Engineer: The target is a DUF6894 family protein from Aureimonas sp. SK2, and the sequence here may be only one domain of it. The binder is an antibody Fv, numbered sequentially along each chain, with H: for the heavy chain and L: for the light.
Target sequence: MPRFFFHLFDGSEVVSDPEGMELAGLCEAKTEARADCRGFAVEELRSGRPFPIWSAVEICDGDGRVVHREWCRSLIPMTPIDHLRDPVAAEDAQRQAARGSRPGAGS
Starting binder, VH and VL: VH: EVQLVESGGGLVQPKGSLKLSCAASGFTFSDHIMNWVRQAPGKGLEWVARIDTKKNNYVTYYADSVKDRFTISRDDSQSMLYLQMNNLKTEDTAMYYCVRGGKSYWGQGTSVTVSS VL: DIQMTQSPASLSASVGETVTITCRASGNIDIMLAWFQQKQGKSPQLLVYNAFTLGDGVPSRFSGSGSGTQYSLKINSLQPEDFGSYYCQHVSVDSHTFGGGTKLEIK

Modelled complex:
């Protein structure tokens, strides 16, 4: 079975998965990535930080290539956010979310 | 306040070796991913290497241009980041910056010149 | 192996003008992009991460936009302290590529 790695993108840096998991295929890997996103989001909320709208799990194959990104915001079933289509609205939403103490790190 | 202070730069001959250091203070060093980024004279920025925390087994990543020649390492007990540079080439000439994960905090850099 | 093409390479502008700097990725980077400012003789500093989010202490005259492969940094009402070099960066487990830079000079 192929091995997939689940690396966390926390907005400005990637936290590595050193071990990975052997899974039947990408469909199963996406399920694991969604579970990882859920676990990370719960940890952030428990620690008093905002929901990690701009965090994702990057799925890599055994060759180190990113084959999928699972955004944590996908855990919330919502109408597509206008700020991805309208940068001014995205800036306003991020200013409000930034009051929640996200560090000023590069992405 | 967060401070990153690089040292160990200098003049070195091609195929030589050099070890850079970065002293960190003002934060819990062991909790942070650390990077090296370089800038050749008059040129842009180039990411060099990254090292993860002990929690993630100190996993390392390298730019293709330095892979197998450079080794990033850290000493969490002394809050130190290192870059061992072997088989140096003239194209490695640059200012080398110590950068905390998230890239909000950069050191002032240490200069490396590879020349005959 | 995402390549970042930044334009223009240099730009002259007067205090009070509005300028736009662009960054094109060779493939879809899904807003995983940061902008940095480097004043002459100084280390780079984070301006924008996640394509849209201002770093801590960054003035609101800076804004980021874009999606997919096309991204922009806009600087409204230029101030004397804004002159210097600007870089975009893609951040991923398999890429940390910087754009070639844009030098912003006083006219």
């Amino acid at each position: 079975m192929p091995r997939f790695f689940f690396h966390l993108f926390d907005g400005s840096e990637v936290v590595s998965d050193p071990e990975g998991m052997e899974l039947a295929g990408l469909c199963e890997a996406k399920t694991e990535a969604r579970a990882d996103c859920r676990g990370f989001a719960v940890e952030e909320l428990r620690s008093g930080r905002p929901f990690p709208i701009w965090s994702a799990v990057e799925i890599c194959d055994g060759d180190g290539r990113v084959v999928h990104r699972e955004w944590c915001r996908s855990l919330i079933p919502m109408t597509p956010i206008d700020h991805l289509r309208d940068p001014v609205a995205a800036e306003d939403a991020q200013r409000q979310a930034a009051r929640g103490s996200r560090p000023g790190a590069g992405s | 306040e967060v401070q990153l202070v690089e040292s160990g730069g200098g003049l070195v001959q091609p195929k030589g070796s050099l070890k850079l250091s970065c002293a960190a203070s003002g934060f819990t060093f062991s909790d942070h991913i650390m990077n090296w980024v370089r800038q050749a004279p008059g040129k842009g920025l180039e990411w060099v290497a990254r090292i993860d925390t002990k929690k993630n087994n100190y996993v390392t990543y390298y730019a293709d241009s330095v892979k197998d020649r450079f080794t990033i390492s850290r000493d969490d007990s002394q809050s130190m980041l290192y870059l061992q540079m072997n088989n140096l080439k003239t194209e490695d000439t640059a200012m080398y910056y110590c950068v905390r994960g998230g890239k909000s905090y950069w050191g002032q850099g240490t200069s490396v010149t590879v020349s005959s | 192996d995402i390549q970042m093409t930044q334009s223009p390479a240099s730009l002259s502008a007067s205090v009070g003008e509005t300028v736009t700097i662009t960054c094109r990725a060779s493939g879809n980077i899904d807003i995983m992009l940061a902008w940095f400012q480097q004043k002459q003789g100084k280390s780079p500093q984070l301006l924008v991460y996640n394509a849209f989010t201002l770093g801590d202490g960054v003035p609101s005259r800076f804004s980021g936009s874009g999606s997919g492969t096309q991204y922009s940094l806009k600087i409204n009402s230029l101030q004397p302290e804004d002159f210097g070099s600007y870089y975009c960066q893609h951040v991923s487990v398999d890429s940390h590529t910087f754009g070639g830079g844009t030098k912003l000079e006083i006219k």
How does this starting design sit?

Analyst: First, a caution: the structures and effects we discuss are a model's predictions, plausible but not verified by experiment. In the model, the heavy chain covers one stretch of the target. H:Ile33 packs on target Glu13 and Val15, H:Asp52 hydrogen-bonds to Ser16, and H:Asn57 and H:Val59 rest on Pro18. The light chain covers a more aromatic patch. L:Ile31 packs on Trp54 and Trp71, L:Met32 reaches Phe9, Glu58, Arg69 and Trp71, and L:Asp30 forms a salt bridge with Arg69. L:Val91 sits over Phe9, Ser12 and Glu13, while L:Ser92 hydrogen-bonds to Glu58.

Engineer: The first step is L:N28F + L:Y49H + L:S92W. Asn28 is in CDR-L1, Tyr49 in the framework and Ser92 in CDR-L3. What happens?

Analyst: The trio is predicted to impair binding, so the parent sequence stays. Before the change, L:Asn28 and L:Tyr49 make only marginal contact, with target Arg69 and Gly11, while L:Ser92 has its hydrogen bond to Glu58. The variant's placement is too uncertain to read new contacts. One possible reason is that bulky Trp crowds a spot that suited small Ser, but the three substitutions are not separated.

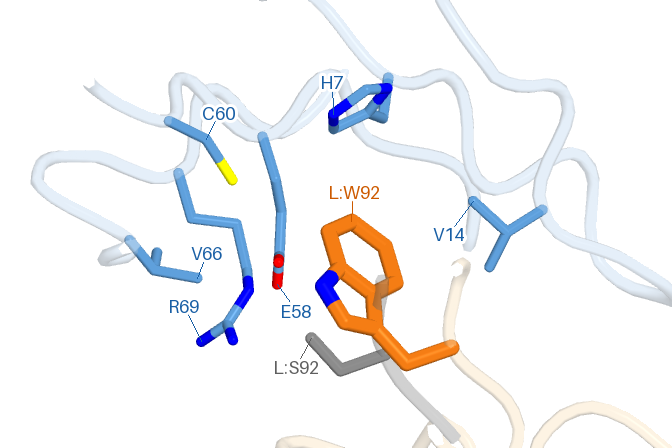
L:S92W, with the old side chain in gray, the new one in orange and target residues His7, Val14, Glu58, Cys60, Val66 and Arg69 in blue. In every panel, a dashed line is a polar contact in that particular model; the description keeps to bonds found in a majority of the models.

Engineer: Next, H:S104G + L:I31P + L:V91T. Ser104 is in CDR-H3 and has no steady contact with the target; the other two sit in CDR-L1 and CDR-L3.

Analyst: This combination is predicted to destabilize the complex strongly, and the parent sequence is unchanged. At stake are L:Ile31's packing on target Trp54 and Trp71, and L:Val91's on Phe9, Ser12 and Glu13. The model gives no dependable position for the replacements. Thr is more polar than Val, which may suit the neighborhood of Phe9 less well, though the loss cannot be assigned to any one substitution.

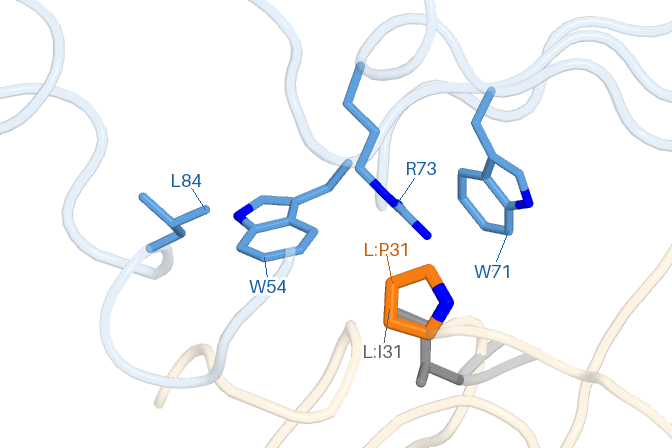
L:I31P beside target residues Trp54, Trp71, Arg73 and Leu84.

Engineer: Now two CDR-H2 substitutions, H:D52E + H:N56Q. Asp52 already bonds to target Ser16, and Asn56 lies at the edge of Val15, Ser16 and Pro18.

Analyst: A large predicted gain in binding, and this pair becomes the parent sequence. H:Glu52 keeps both hydrogen bonds, to the side chain and backbone of target Ser16, and now packs on that residue too. H:Gln56 packs on Val15. The likely reason is size: each new side chain is longer but keeps its predecessor's charge or polarity. The pose also shifts. H:Tyr61 gains a hydrogen bond to Ser16, while L:Ser92 loses its bond to Glu58 and L:Met32 its contact with Trp71, so the two substitutions cannot be credited separately.

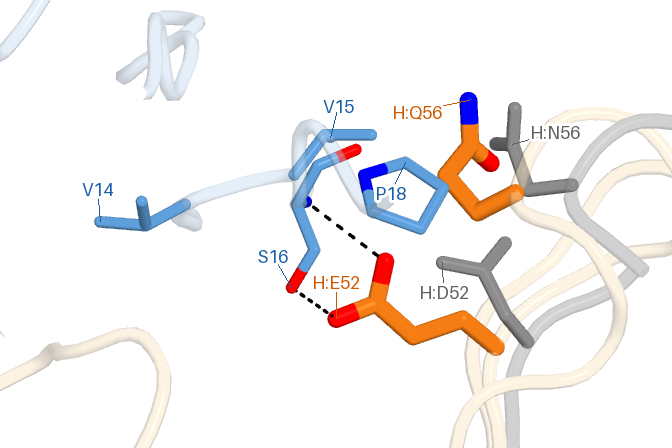
H:D52E + H:N56Q, with the old binder laid onto the new pose, near target residues Val14, Val15, Ser16 and Pro18.

Engineer: From that parent, H:I33S + L:F52D. Ile33 is in CDR-H1, on target Glu13 and Val15; Phe52 is in CDR-L2 and now packs on Pro103.

Analyst: Predicted binding is much weaker, so neither substitution is kept. Both replace a hydrophobic side chain with a polar or charged one, which probably sacrifices packing on Val15 and Pro103. That remains an inference, because the variant's pose is not reliable enough to show what Ser33 and Asp52 touch.

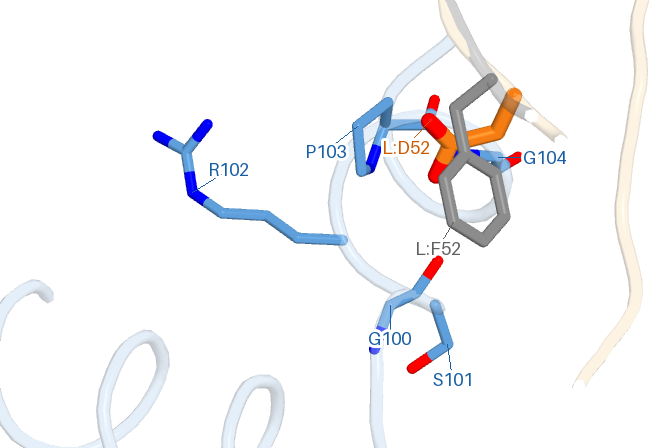
L:F52D, laid onto the earlier design's pose, near target residues Gly100, Ser101, Arg102, Pro103 and Gly104.

Engineer: What about L:I31V + L:N50F? In the parent, Asn50 of CDR-L2 packs on target Phe9 and Trp54 and hydrogen-bonds to the backbone of Gly11.

Analyst: The pair is expected to reduce affinity by a wide margin; the parent stands. L:Phe50 spreads over Phe9, Asp10, Gly11, Trp54 and Ser55, but Asn's hydrogen bond is gone. L:Val31 keeps Trp71 and loses Trp54, plausibly because Val is smaller than Ile. The pose moves as well, and H:Arg50 loses its hydrogen bond to the backbone of Val14. More aromatic contact alone evidently does not guarantee a better prediction.

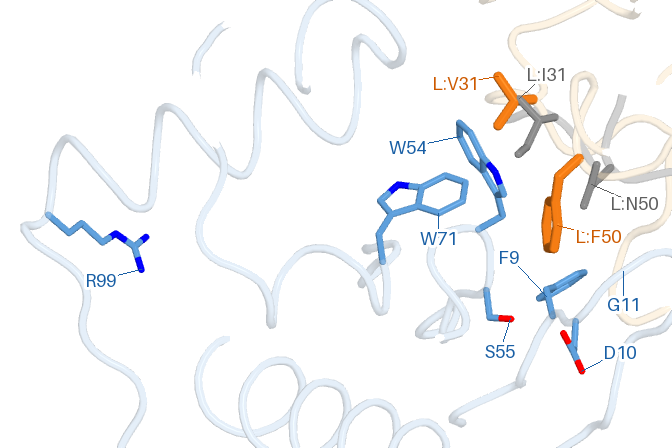
L:N50F + L:I31V near target residues Phe9, Asp10, Gly11, Trp54, Ser55, Trp71 and Arg99.

Engineer: Phe50 returns in the next step, L:N50F + L:T53A + L:V91I. Thr53 only grazes target Trp54, and Val91 now packs on Glu13.

Analyst: Again the complex is predicted to be far less stable, and the parent sequence carries on. Yet many new contacts look favorable: L:Phe50 reaches Phe9, Gly11, Trp54, Ser55 and Trp71, L:Ala53 packs on Trp54, and L:Ile91 covers Phe9 and Ser12. H:Lys103 even gains a salt bridge with Glu13. Against that, H:Arg50 loses its bond to the backbone of Val14, and the backbone of H:Gly102 loses one to Glu13. The contacts do not clearly explain so large a drop.

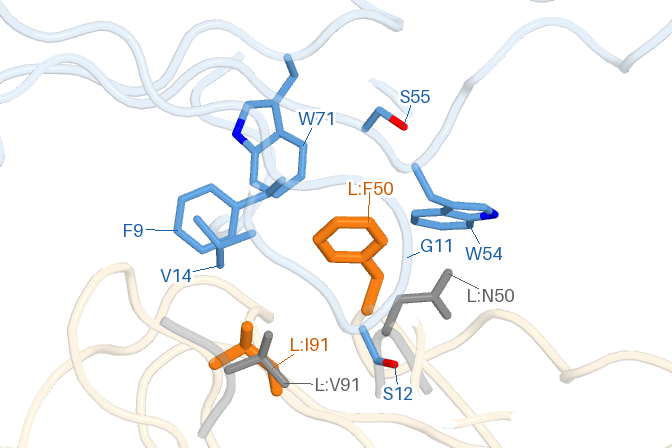
L:N50F + L:V91I near target residues Phe9, Gly11, Ser12, Val14, Trp54, Ser55 and Trp71.

Engineer: Ile91 appears once more, with a charge in CDR-L1: L:M32K + L:V91I. Met32 packs on target Phe9, Glu58 and Arg69.

Analyst: Here the model predicts a gain, and both substitutions enter the parent sequence. L:Lys32 still packs on Phe9 and Glu58 and adds a salt bridge with Glu58, a sensible match of opposite charges, although it also lies near the like-charged Arg69. L:Ile91 reaches Phe9, Ser12, Glu13 and Val14. In the shifted pose, H:Arg50 forms a salt bridge with Glu13 and H:Asn35 a hydrogen bond to it. The credit is shared, since nothing isolates either substitution.

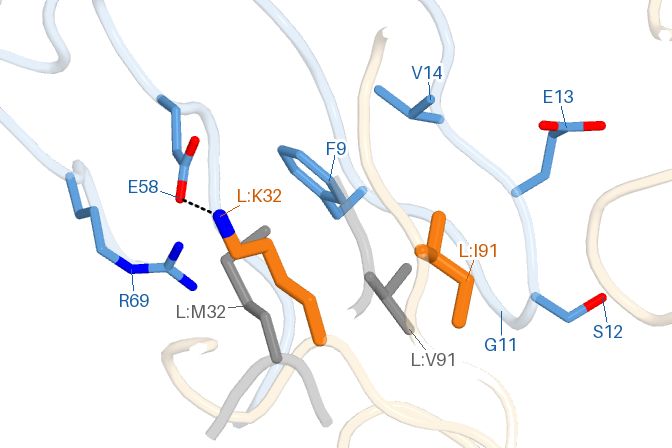
L:M32K + L:V91I near target residues Phe9, Gly11, Ser12, Glu13, Val14, Glu58 and Arg69.

Engineer: With Lys32 and Ile91 in place, the next step is H:H32Y + L:I31V + L:T53A. His32 is in CDR-H1, without a steady target contact.

Analyst: Predicted binding is much weaker, and the parent sequence does not change. H:Tyr32 finds no steady contact either. L:Ala53 gains packing on target Trp54, but L:Val31 gives up that same Trp, keeping only Trp71; its smaller side chain may be the reason. Two further contacts vanish: the salt bridge from H:Lys103 to Asp10 and the hydrogen bond from L:His96 to Glu13.

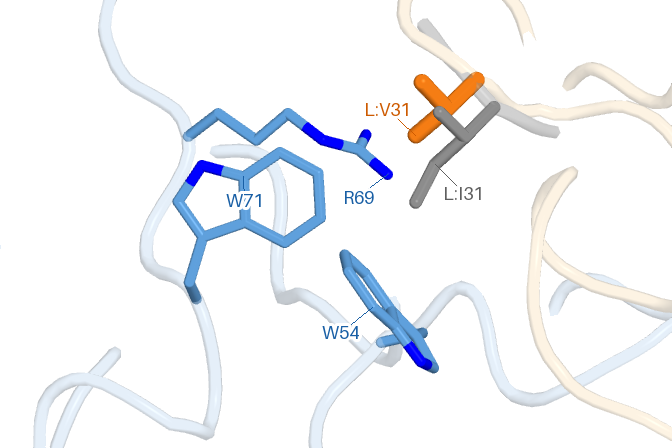
L:I31V near target residues Trp54, Arg69 and Trp71.

Engineer: Then H:N57K + L:N50F + L:T53A. Asn57, in CDR-H2, packs on target Pro18 and hydrogen-bonds to Glu19. Asn50 packs on Trp54 and bonds to Ser55.

Analyst: This one is predicted to improve binding, and all three substitutions are carried forward. H:Lys57 forms a salt bridge with Glu19, where opposite charges should help. L:Phe50 now covers Phe9, Trp54, Ala56, Arg69 and Trp71, and L:Ala53 packs on Trp54. There are costs: H:Lys103 loses salt bridges with Asp10 and Glu44. Phe50 and Ala53 were both present in a losing step before Lys32 and Lys57 arrived, so their value seems to depend on context.

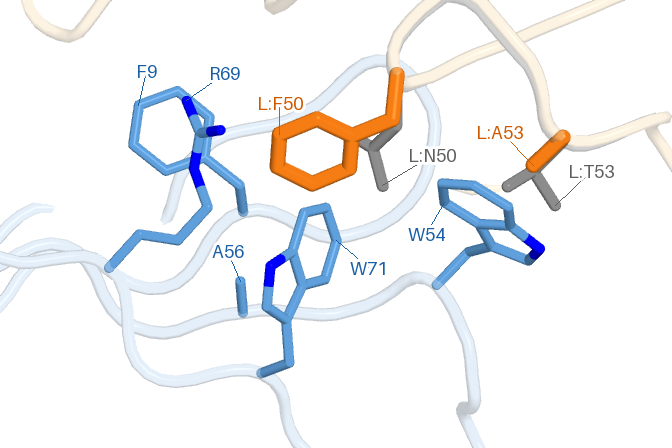
L:N50F + L:T53A, with the old binder laid onto the new pose, near target residues Phe9, Trp54, Ala56, Arg69 and Trp71.

Engineer: Position 50 goes back to Asn in L:F50N + L:F52A. Phe52 now packs on target Trp54.

Analyst: A large predicted loss; the parent sequence keeps both Phe residues. L:Asn50 retains only Phe9 of the five residues Phe50 touched, and L:Ala52 has no steady contact. Smaller side chains probably leave the aromatic patch less covered. L:Ile31 also loses Arg69, and L:His96 its packing on Glu13.

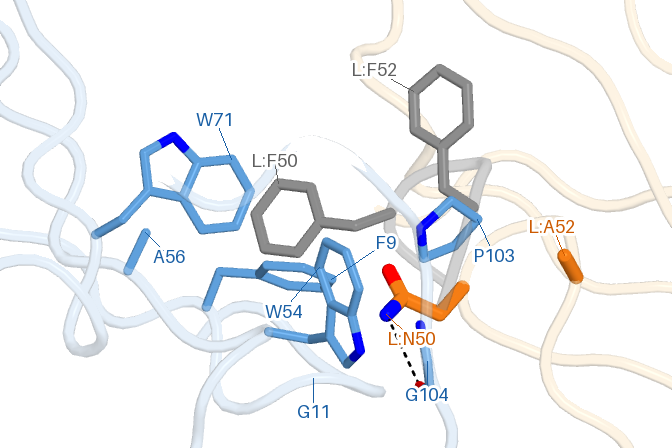
L:F50N + L:F52A near target residues Phe9, Gly11, Trp54, Ala56, Trp71, Pro103 and Gly104.

Engineer: And a different hydrophobic there, in L:Y49F + L:F50L + L:S92K? Tyr49 packs on target Gly11 and Trp54, while Ser92 is marginal.

Analyst: The step is predicted to destabilize the complex strongly, so it is not adopted. L:Leu50 holds Phe9 and Trp71 but loses Trp54, Ala56 and Arg69, perhaps because it lacks Phe's broad aromatic ring. L:Phe49 keeps both of Tyr49's packing contacts, and L:Lys92 only grazes Val14. Contacts also disappear between H:Glu52 and Ser16 and between L:Lys32 and Glu58, so Leu50 may not be the whole story.

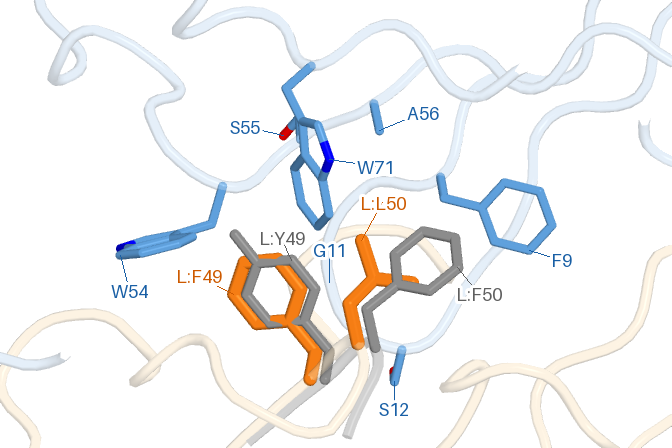
L:F50L + L:Y49F, with the old binder laid onto the new pose, near target residues Phe9, Gly11, Ser12, Trp54, Ser55, Ala56 and Trp71.

Engineer: Now an aromatic swap with a CDR-H3 substitution: H:G101P + L:F50Y. Gly101 lies beside target Ser12 and Glu13.

Analyst: The pair is expected to reduce affinity sharply, leaving the parent as it was. L:Tyr50 keeps all five of Phe50's packing contacts and adds a hydrogen bond to Glu58, so its contacts do not explain the loss. On the heavy chain, H:Pro101 packs on Glu13, but the backbone pairing between H:Gly102 and Ser12 disappears, as does H:Arg50's bond to the backbone of Val14. Pro's added bulk may disturb this close approach.

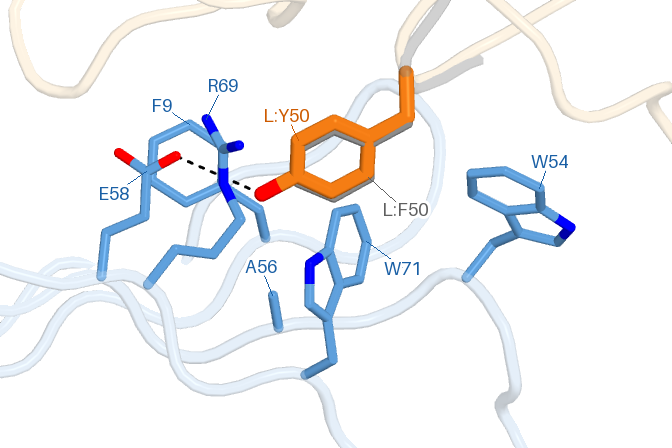
L:F50Y near target residues Phe9, Trp54, Ala56, Glu58, Arg69 and Trp71.

Engineer: Same loop, H:G101E + H:G102A. Gly102 hydrogen-bonds to target Ser12 through its backbone.

Analyst: Much weaker predicted binding, and both Gly residues remain in the parent sequence. H:Glu101 does make contacts: a backbone hydrogen bond to Ser12, packing on Glu13 and a side-chain bond to the backbone of Val14. But H:Ala102 loses the bonds to Ser12, and Glu13 loses its salt bridge with H:Arg50 and its hydrogen bond with H:Asn35. Bringing a second negative charge up to Glu13 is a plausible cause.

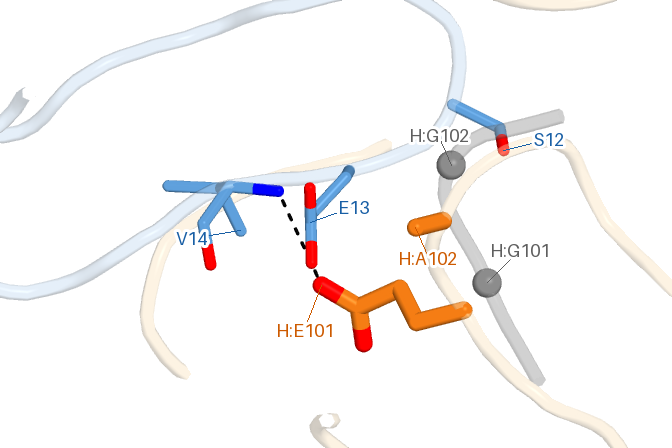
H:G102A + H:G101E, with the old binder laid onto the new pose, near target residues Ser12, Glu13 and Val14.

Engineer: Next, H:R50S + H:V59I + H:G101M. Arg50 and Val59 are in CDR-H2, the first bonded to target Glu13 and Val14, the second on Pro18.

Analyst: Another large predicted loss, with no change to the parent. Ser50 has no positive charge to pair with Glu13, which may matter most, but the three substitutions are not resolved, and the uncertain pose shows no trustworthy new contacts.

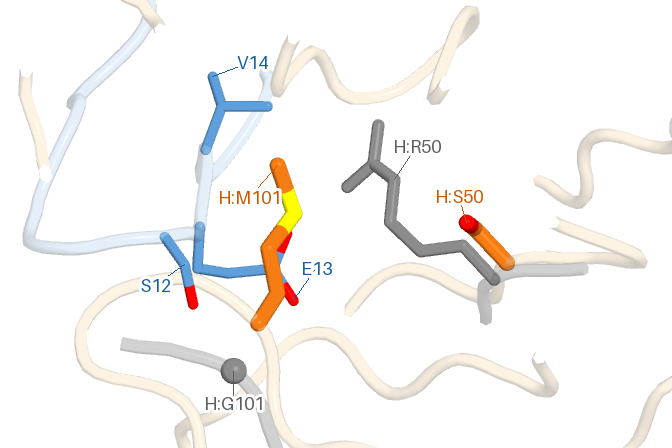
H:R50S + H:G101M, laid onto the earlier design's pose, near target residues Ser12, Glu13 and Val14.

Engineer: The last step is H:N35R + H:R50Q, which moves the Arg from CDR-H2 to CDR-H1. Asn35 hydrogen-bonds to target Glu13.

Analyst: It is predicted to impair binding, and the parent sequence is retained. H:Arg35 bonds to the backbone of Ser12 instead of to Glu13, and H:Gln50 only skims Val14. Uncharged Gln cannot replace the salt bridge, a likely contributor. H:Gly102's backbone pairing with Ser12 is lost as well.

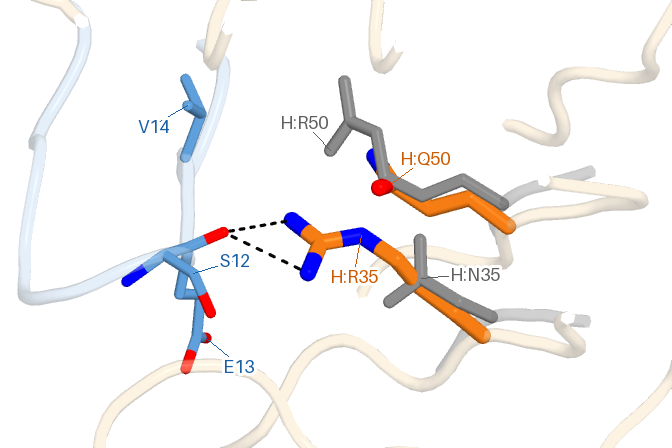
H:N35R + H:R50Q near target residues Ser12, Glu13 and Val14.

Engineer: Which design finishes as the best?

Analyst: The parent sequence from the H:N57K + L:N50F + L:T53A step, which also carries H:D52E, H:N56Q, L:M32K and L:V91I. Its predicted binding is far stronger than the starting design's.
Final binder, VH and VL: VH: EVQLVESGGGLVQPKGSLKLSCAASGFTFSDHIMNWVRQAPGKGLEWVARIETKKQKYVTYYADSVKDRFTISRDDSQSMLYLQMNNLKTEDTAMYYCVRGGKSYWGQGTSVTVSS VL: DIQMTQSPASLSASVGETVTITCRASGNIDIKLAWFQQKQGKSPQLLVYFAFALGDGVPSRFSGSGSGTQYSLKINSLQPEDFGSYYCQHISVDSHTFGGGTKLEIK

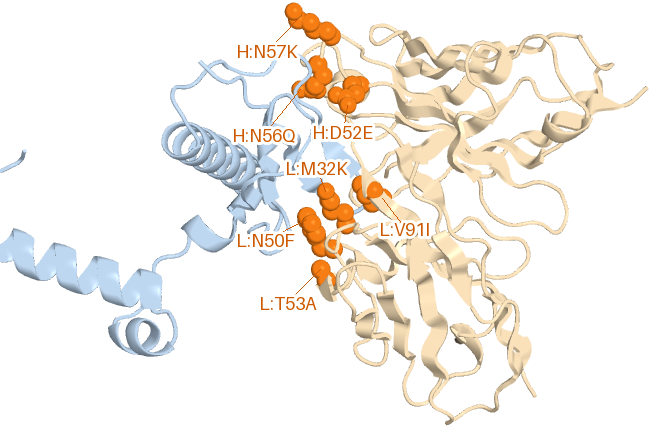
The whole final complex, with the target in pale blue, the binder in pale orange and the side chains that differ from the start as orange spheres.

Engineer: So what does this target want from a binder?

Analyst: The predictions favor matching two surfaces. On the heavy side, they favor positive charge facing the target's acids: H:Arg50 at Glu13 and H:Lys57 at Glu19. They also favor longer polar side chains at H:52 and H:56, against Ser16, Val15 and Pro18, and a hydrophobic residue at H:33. Gly at H:101 and H:102 looks worth keeping, since every step that changed either one lost, though always in company.

On the light side, Phe9, Trp54 and Trp71 call for hydrophobic cover. Ile at L:31 and Phe at L:50 and L:52 serve that in the final design, with Ala53 beside them. Lys32 pairs with Glu58, L:Asp30 with Arg69, and Ile91 fills in around Phe9 and Val14.

What to avoid is losing charge at H:50, trimming or polarizing the hydrophobic contacts, and adding bulk to the H:101–102 turn. Some doubt remains: every step combined substitutions, Phe50, Ala53 and Ile91 each appeared in both losing and winning steps, and Tyr50 was never tried alone. These are leads for single-substitution tests, not settled rules.